User: The target is flavin reductase from a Chloroflexota bacterium.

Target sequence: MQSESHLYFERSDRSDLAASAVRAITKPGSIGWISTLAPDGSARLSAFDDFGLVGTIEPAVMFAGSGISVGGFMSNAINHARRSRDFTANLANADLRHQLSATDWWGQEFEAVGVMPAPGRSVGCPRVAESPISVECRVVGVVDLPCLVTDVENVVVFGHITGIHIDPRIITPAGLDPTKIVPIPRSPDFDLD

Starting binder: MTFPQKLYKAIVEILKSGAITEEEGIITVEVEGKKFPVKVKKKGDKKAAQIPRKSQRYLRRLL

Predicted complex (target, then binder):
């Protein structure tokens, strides 16, 4: 028996609810909790502090990071997204703080993070089942930024939104329940310790 | 060079040096008295490294 509790909206849907979900997950200061599919077919999860939304008519999601590789070997979310041409951004809600903290390295397995994968609809990569909002993306651009240090990649990934999953438990007759959408900020203050 | 550039350069030099003998592990890299955990992976001559998100936030604050 297939069980899918989240509502699903395609990019072409004109949905105020879906638009609100995208805005909620991409609020300034939000962490990009990015699921990807590794070359071996396994689901992987990474966290990016450089994450946001660009555009208004067809919103695009971006995330960025730097990696180090010698001899071309690199296993990380950027390489996964570059190869598969998709990724999913998952809301790192406050109730998932422990799981987000466990996502310290890029490309971690879902089991090691303490979350369950759920199938994607418009992309091959899974979403975080426990997250109330997931935004599926097709990669539309990868920008390699100049770097003075050799063997360091400094990369920005842009995704065109293709689908949105929303947990019905965060929905009210008035729209998304703001008391149930509490994104973990990337830098909640001077958190040097 | 900036401090983050010094750190990334030091990690690259370690990867190229042959000091990494295990297929996966965490090493400590010290630059200017500051220590950073670095995850390293190796397959033959191919090597990769990653700095954890907490360390990346620290480096960002130095800018």
């Amino acid at each position: 028996m297939q069980s899918e509790s989240h509502l699903y909206f395609e990019r072409s849907d004109r949905s105020d609810l879906a638009a609100s979900a995208v805005r909620a997950i991409t609020k300034p200061g939000s962490i990009g909790w990015i699921s990807t599919l590794a070359p071996d077919g396994s689901a992987r999860l990474s966290a990016f502090d450089d994450f946001g939304l660009v555009g208004t008519i067809e919103p695009a999601v971006m995330f960025a990071g730097s990696g180090i590789s010698v001899g071309g070997f690199m296993s990380n979310a950027i390489n996964h997204a570059r190869r598969s041409r998709d990724f999913t951004a998952n809301l790192a809600n406050a109730d998932l703080r422990h799981q987000l903290s466990a996502t310290d390295w890029w490309g971690q397995e879902f089991e090691a993070v303490g979350v369950m994968p759920a199938p994607g609809r418009s992309v091959g990569c899974p979403r975080v089942a426990e997250s109330p909002i997931s935004v599926e993306c097709r990669v539309v651009g990868v920008v390699d930024l100049p770097c003075l240090v050799t063997d360091v990649e400094n990369v920005v990934v842009f995704g065109h939104i293709t689908g949105i999953h929303i947990d019905p438990r965060i929905i009210t007759p008035a729209g998304l329940d703001p008391t149930k959408i509490v994104p973990i900020p990337r830098s909640p203050d001077f958190d040097l310790d | 060079m900036t401090f983050p550039q010094k750190l990334y350069k030091a990690i690259v030099e370690i990867l190229k040096s042959g000091a990494i003998t295990e297929e996966e592990g965490i090493i400590t890299v010290e630059v200017e008295g500051k220590k950073f955990p670095v995850k390293v992976k190796k397959k033959g001559d191919k090597k990769a490294a990653q700095i954890p998100r907490k360390s990346q936030r620290y480096l960002r604050r130095l800018l």

Model: All structures and binding effects described here come from predictions, not measurements.

User: The first step is R61Y on the binder. Does it help, hurt, or come out neutral?

Model: Neutral, by prediction. In the binder's second helix, the arginine lies against target L192, whereas the tyrosine meets target D189. Binder R57 also gains a hydrogen bond to the backbone of target S187. These shifts bring no net benefit, so the starting design remains the running best.

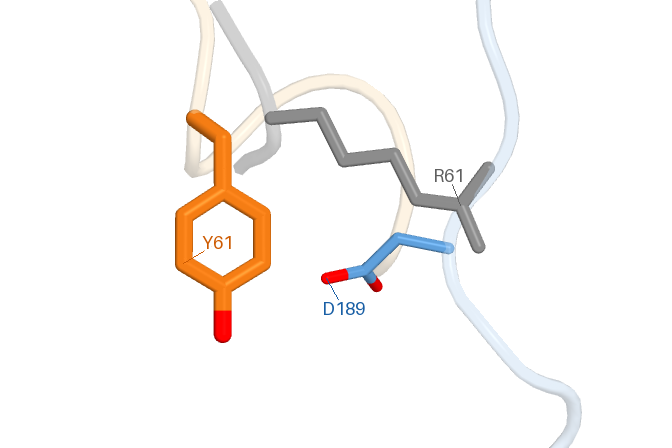
R61Y near target D189, with the old binder laid onto the new pose, the old side chain gray, the new one orange and target residues blue. Here and below, any dashes link polar atoms that lie close in one sampled model; the text counts only contacts that most of the models share.

User: How does A49V with R60I change binding?

Model: It sharply erodes predicted binding, and the pair is dropped. Binder A49, in the third strand, sits against target I68 and shares a backbone hydrogen bond with it, while binder R60 forms a salt bridge with target D50. The variant has no reliable modelled pose. A branched valine might crowd the strand pairing, but this step cannot separate the two swaps.

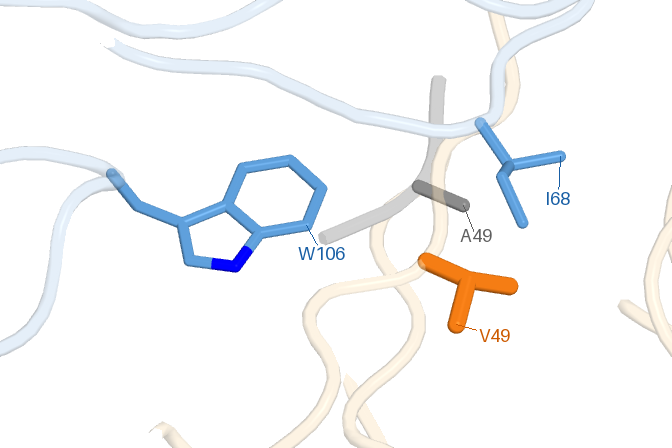
A49V with target I68 and W106.

User: Does K41Q weaken binding?

Model: No, it is predicted to strengthen it. The lysine in the binder's second strand has no lasting contact with the target. Glutamine rests against target F73 and hydrogen-bonds to target S75, so its shorter, neutral amide seems better matched to this loop. K41Q joins the running best.

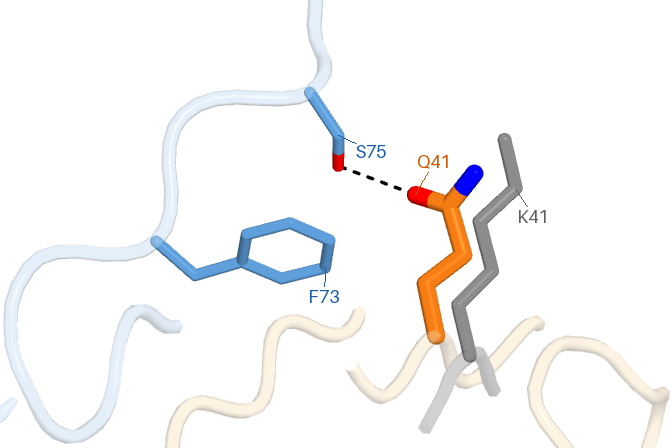
K41Q with target F73 and S75.

User: How would you rate D45W?

Model: Neutral in the predictions. The aspartate, in a binder loop, only grazes target V70, and the tryptophan settles against target G71. A large ring probably buries little against a glycine at the edge of the site. The swap is not kept.

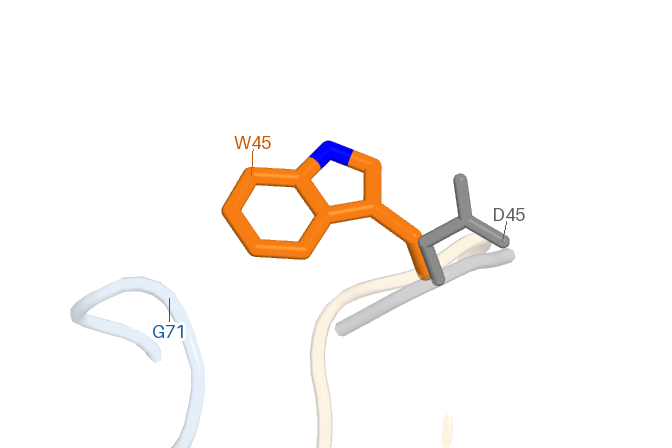
D45W with target G71.

User: What does A48S do to binding?

Model: It boosts predicted binding and enters the running best. The alanine in the binder's third strand touches target F73, and serine keeps that contact while reaching target S69. Elsewhere, binder P37 meets target W105, and binder R53 rests against target D104. A small polar group appears to suit this spot, though no new hydrogen bond accounts for the gain.

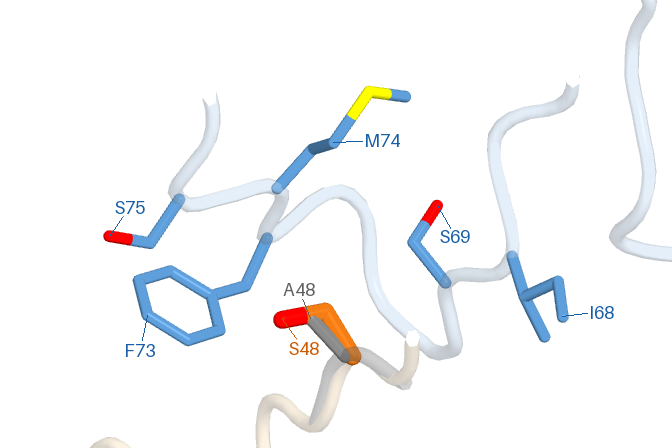
A48S with target I68, S69, F73, M74 and S75.

User: Is binding weaker with I11W?

Model: Yes, it is predicted to be far weaker. Both side chains touch target I68 from the binder's first helix. With tryptophan, binder L15 and I51 also reach I68, but binder A49 loses its packing there, and binder Q5 and Y8 lose target V149 and S66, respectively. The bulky ring likely disturbs how the helix and strand fit around I68. I11 stays.

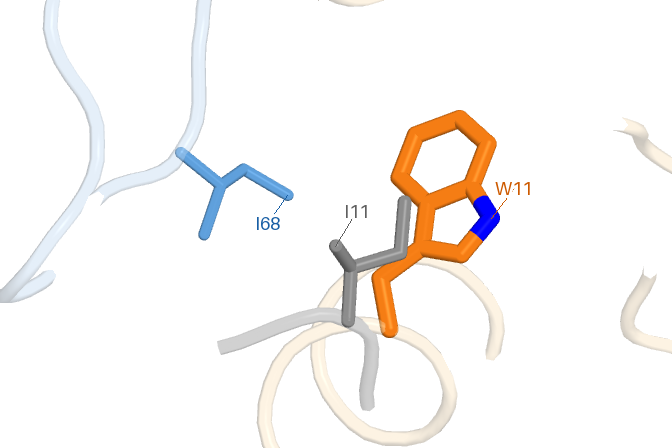
I11W with target I68.

User: Do K39V and Q50L together help, hurt, or make no difference?

Model: They hurt predicted binding badly, and neither is kept. Binder position 39 shifts from target W105 to W106. Leucine at binder position 50 still touches both tryptophans and adds target M74, but it lacks the glutamine's hydrogen bond to the W106 backbone. Binder I26 and P37 also lose W105, although binder I51 gains a backbone hydrogen bond to it. Losing the polar anchor and loosening the cover over W105 could both matter, and neither swap can be singled out.

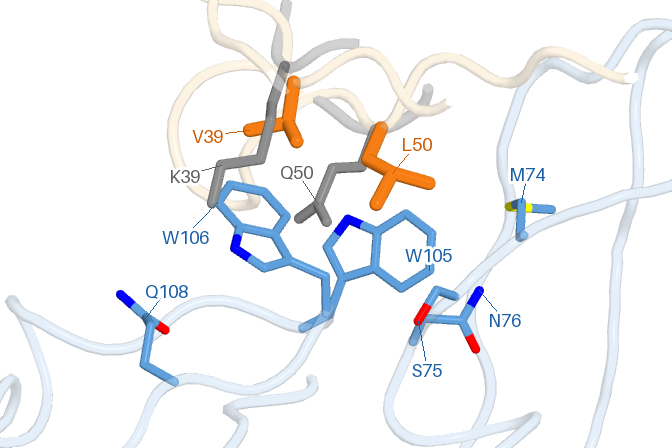
Q50L and K39V with target M74, S75, N76, W105, W106 and Q108.

User: Briefly, how does Q50Y affect binding?

Model: It leaves predicted binding about as is. Like glutamine, tyrosine in the binder's third strand lies against target W105 and W106 and hydrogen-bonds to the W106 backbone, which may be why it is tolerated. Binder V12 and L15 gain contact with target I68, while binder S48 loses target S69. The running best keeps Q50.

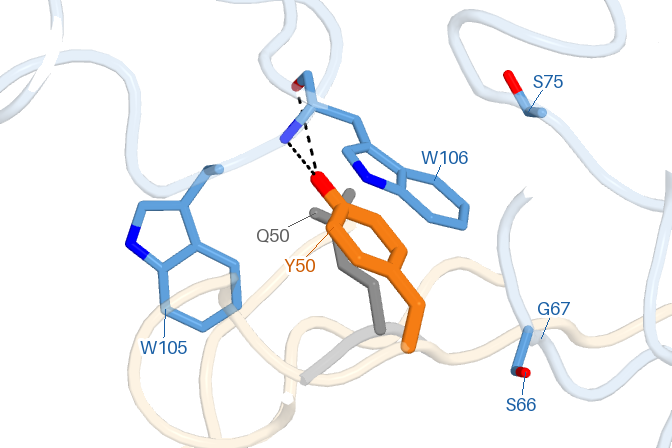
Q50Y with target S66, G67, S75, W105 and W106.

User: Does P52H weaken binding?

Model: No, predicted binding looks unaffected. In the loop before the binder's second helix, histidine keeps the proline's contacts with target D104 and W105 and adds a hydrogen bond to D104. Binder R53 gains one to the backbone of target L100, but R53 and its neighbour K54 lose their backbone bonds to D104. The gains and losses seem to cancel, and the running best is unchanged.

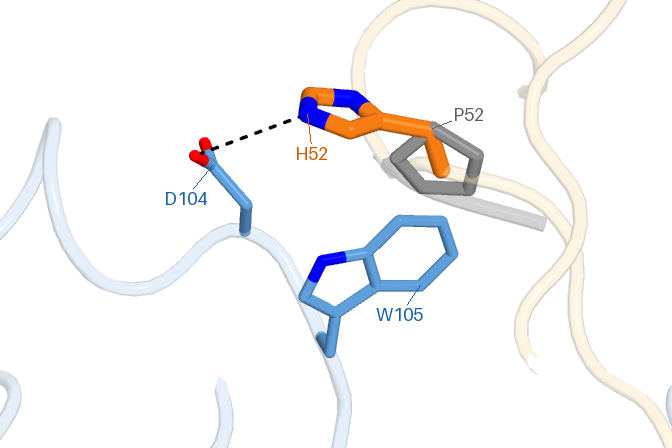
P52H with target D104 and W105.

User: What is the verdict on V38Y?

Model: It hurts greatly in the predictions and is discarded. Valine and tyrosine alike only brush target W105 from the binder's second strand. The losses are in the first helix, where binder Q5, Y8 and V12 part from target V149, S66 and D151, respectively. Perhaps the larger ring displaces that helix from within the binder's fold.

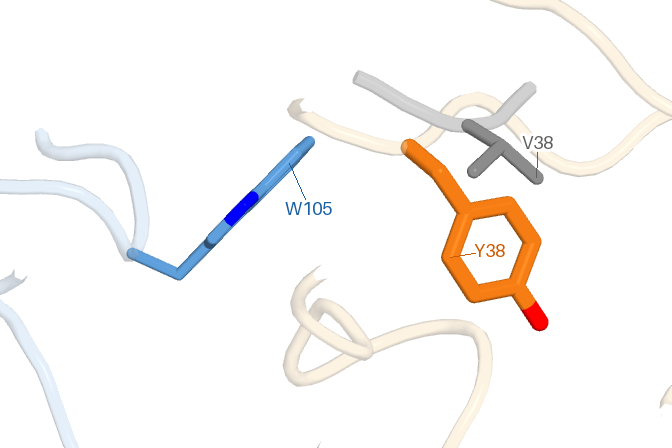
V38Y with target W105.

User: How does binding change when Q50Y is paired with R60Q?

Model: Predicted binding erodes severely, so the pair is dropped. Binder Y50 preserves the contacts with target W105 and W106, while position 60 trades its salt bridge to target D50 for a hydrogen bond. Binder R61 gains a salt bridge to target D189, but binder Q41 loses target F73 and binder S48 loses target S69. Since Q50Y alone is neutral, suspicion falls on R60Q or the combination, though the cause is uncertain.

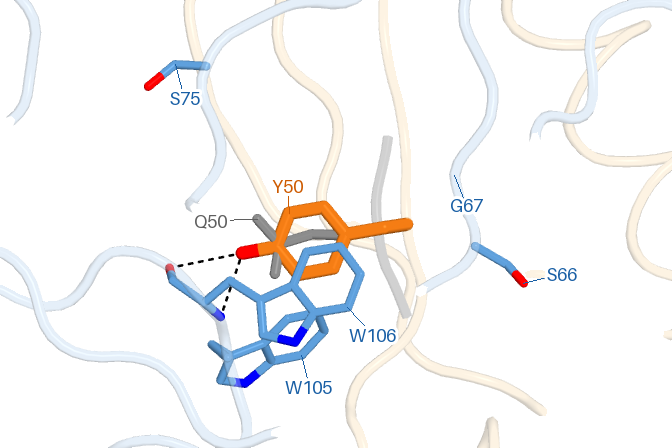
Q50Y with target S66, G67, S75, W105 and W106.

User: Do K47F and P52H together weaken binding?

Model: No, they strengthen it in the predictions, and both enter the running best. In the binder's third strand, F47 keeps the lysine's backbone hydrogen bond with target V70 and adds nonpolar contact with that valine. Binder H52 touches target D104 and W105, as proline does. Binder K39 and S48 gain hydrogen bonds to the backbones of target W106 and S75, respectively, while some backbone bonding to D104 is lost. P52H alone is neutral, so the benefit probably comes from F47 or from the two together.

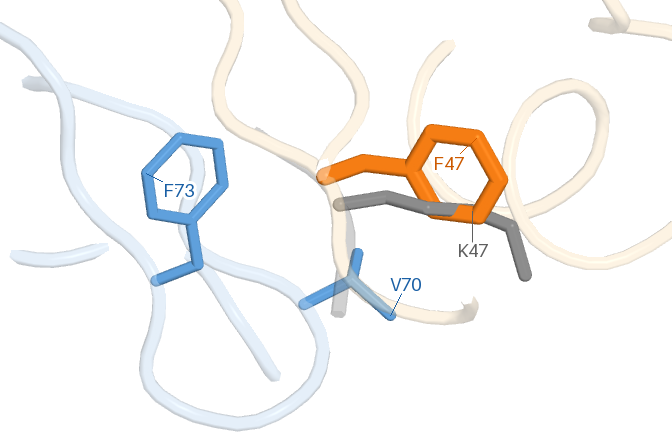
K47F with target V70 and F73.

User: How do R53N and R61F rate as a pair?

Model: They hurt predicted binding heavily and are not kept. Binder R53, in the second helix, lies against target A47 and forms salt bridges with target D49 and D104, while binder R61 touches target D189. No dependable pose emerges for the variant. Short, neutral asparagine could not replace those salt bridges, and position 61 tolerates tyrosine, so R53N is the likelier cause, although it is not tested alone.

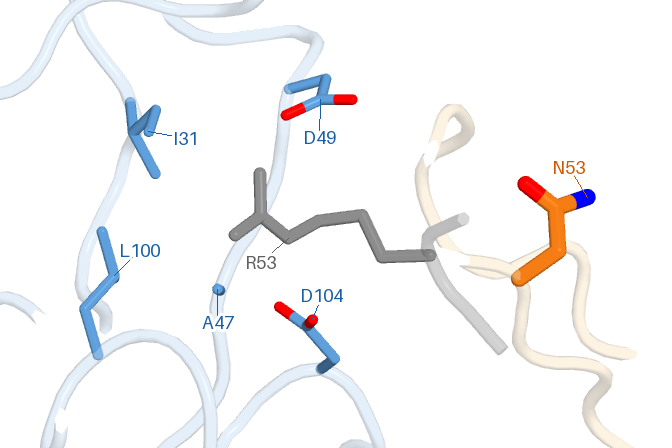
R53N with target I31, A47, D49, L100 and D104, the variant laid onto the earlier design's pose.

User: What effect does I11V with R60I have?

Model: It leaves predicted binding much the same, and the running best stands. Binder V11 still touches target I68. Binder I60 has no stable target contact, giving up the salt bridge to target D50 but also removing a positive charge near target R186, which may compensate. Binder K39 loses its hydrogen bond to target W106. The D50 bridge thus looks dispensable here, which makes A49V the stronger suspect in the earlier pair and leaves the drop with R60Q unexplained.

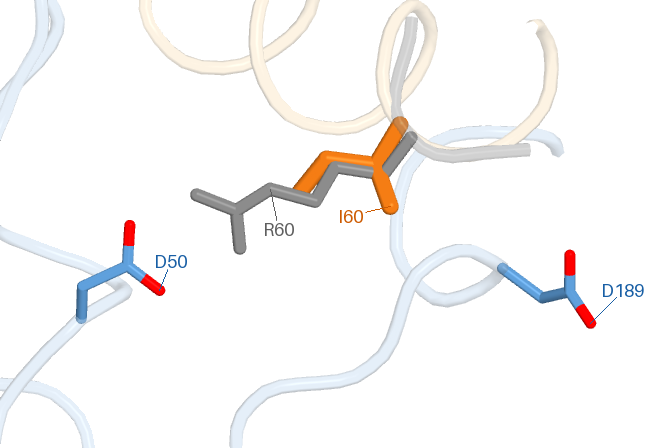
R60I with target D50 and D189.

User: Does S48W weaken binding?

Model: Yes, according to the predictions, so S48 stays. The binder's serine nestles against target F73, M74 and S75 and hydrogen-bonds to the S75 backbone. Tryptophan spreads across target G67, I68, S69, F73, N76 and W106, but lacks that bond. Binder K39, Q41 and R53 also lose hydrogen bonds to target W106, S75 and D104, respectively. The ring seems to wedge neighbouring contacts apart despite touching more surface.

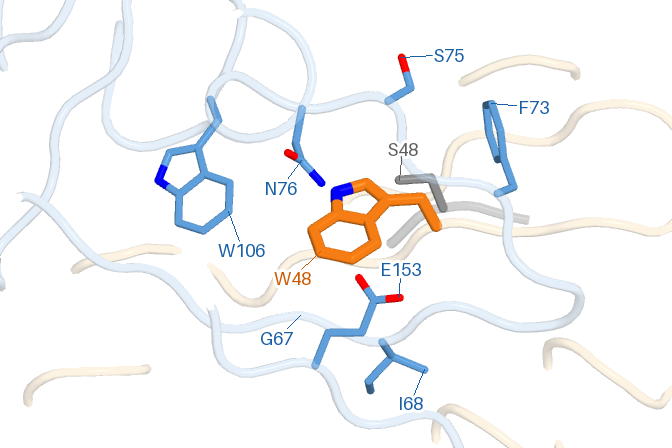
S48W with target G67, I68, F73, S75, N76, W106 and E153.

User: Do I51R and Q56G help, hurt, or come out neutral?

Model: They hurt predicted binding sharply, and both are dropped. Binder I51, in the third strand, only skims target W105, and binder Q56, in the second helix, only skims target W106. The variant cannot be placed reliably on the target, and such light contacts do not explain why. Arginine might disrupt the binder's own packing, or glycine might loosen the helix.

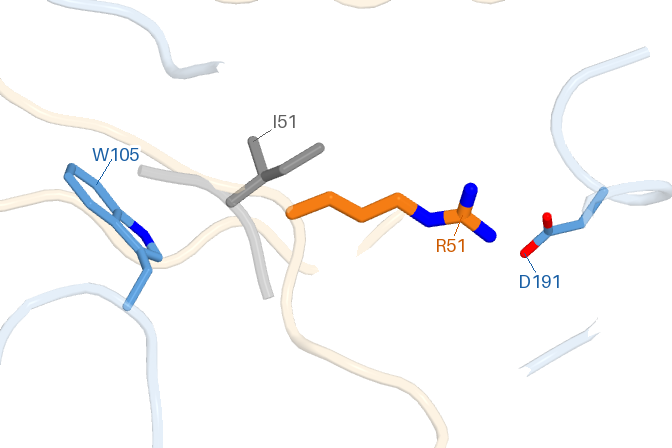
I51R with target W105 and D191.

User: Which design is best overall?

Model: The one carrying K41Q, K47F, A48S and P52H. It is predicted to bind far better than the starting design, with a confidently modelled interface.

Final binder: MTFPQKLYKAIVEILKSGAITEEEGIITVEVEGKKFPVKVQKKGDKFSAQIHRKSQRYLRRLL

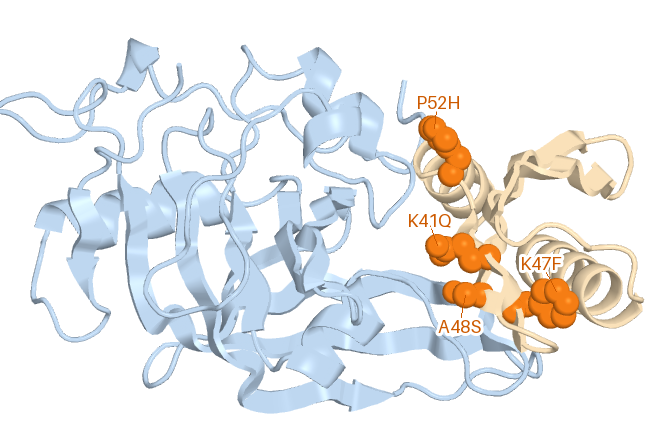
The final complex, with the target pale blue, the binder pale orange and side chains that differ from the start as orange spheres.

User: What does this target want from a binder?

Model: The predictions favor a binder strand that pairs with target I68 and V70 through the backbones of positions 49 and 47. Along it, they favor phenylalanine at 47, a small polar serine at 48 and alanine at 49, with glutamine nearby at 41 to reach target S75. In the first helix, binder Y8 and a modest aliphatic residue at 11 cover target I68, while K16 pairs with target D151.

Around target W105 and W106, the favored binder residues are lysine at 39 and glutamine or tyrosine at 50, which combine packing with backbone hydrogen bonding. Histidine at 52 fits alongside F47. Binder R53 and R57 supply positive charge for target D49, with R53 also engaging target D104. Positions 45 and 61 seem more forgiving, and results at 60 are mixed.

The predictions argue against large rings at binder positions 11, 38 and 48. With less certainty, since these swaps come only in pairs, they also discourage branching at 49, removing the charge at 53, making both 39 and 50 nonpolar, and combining I51R with Q56G.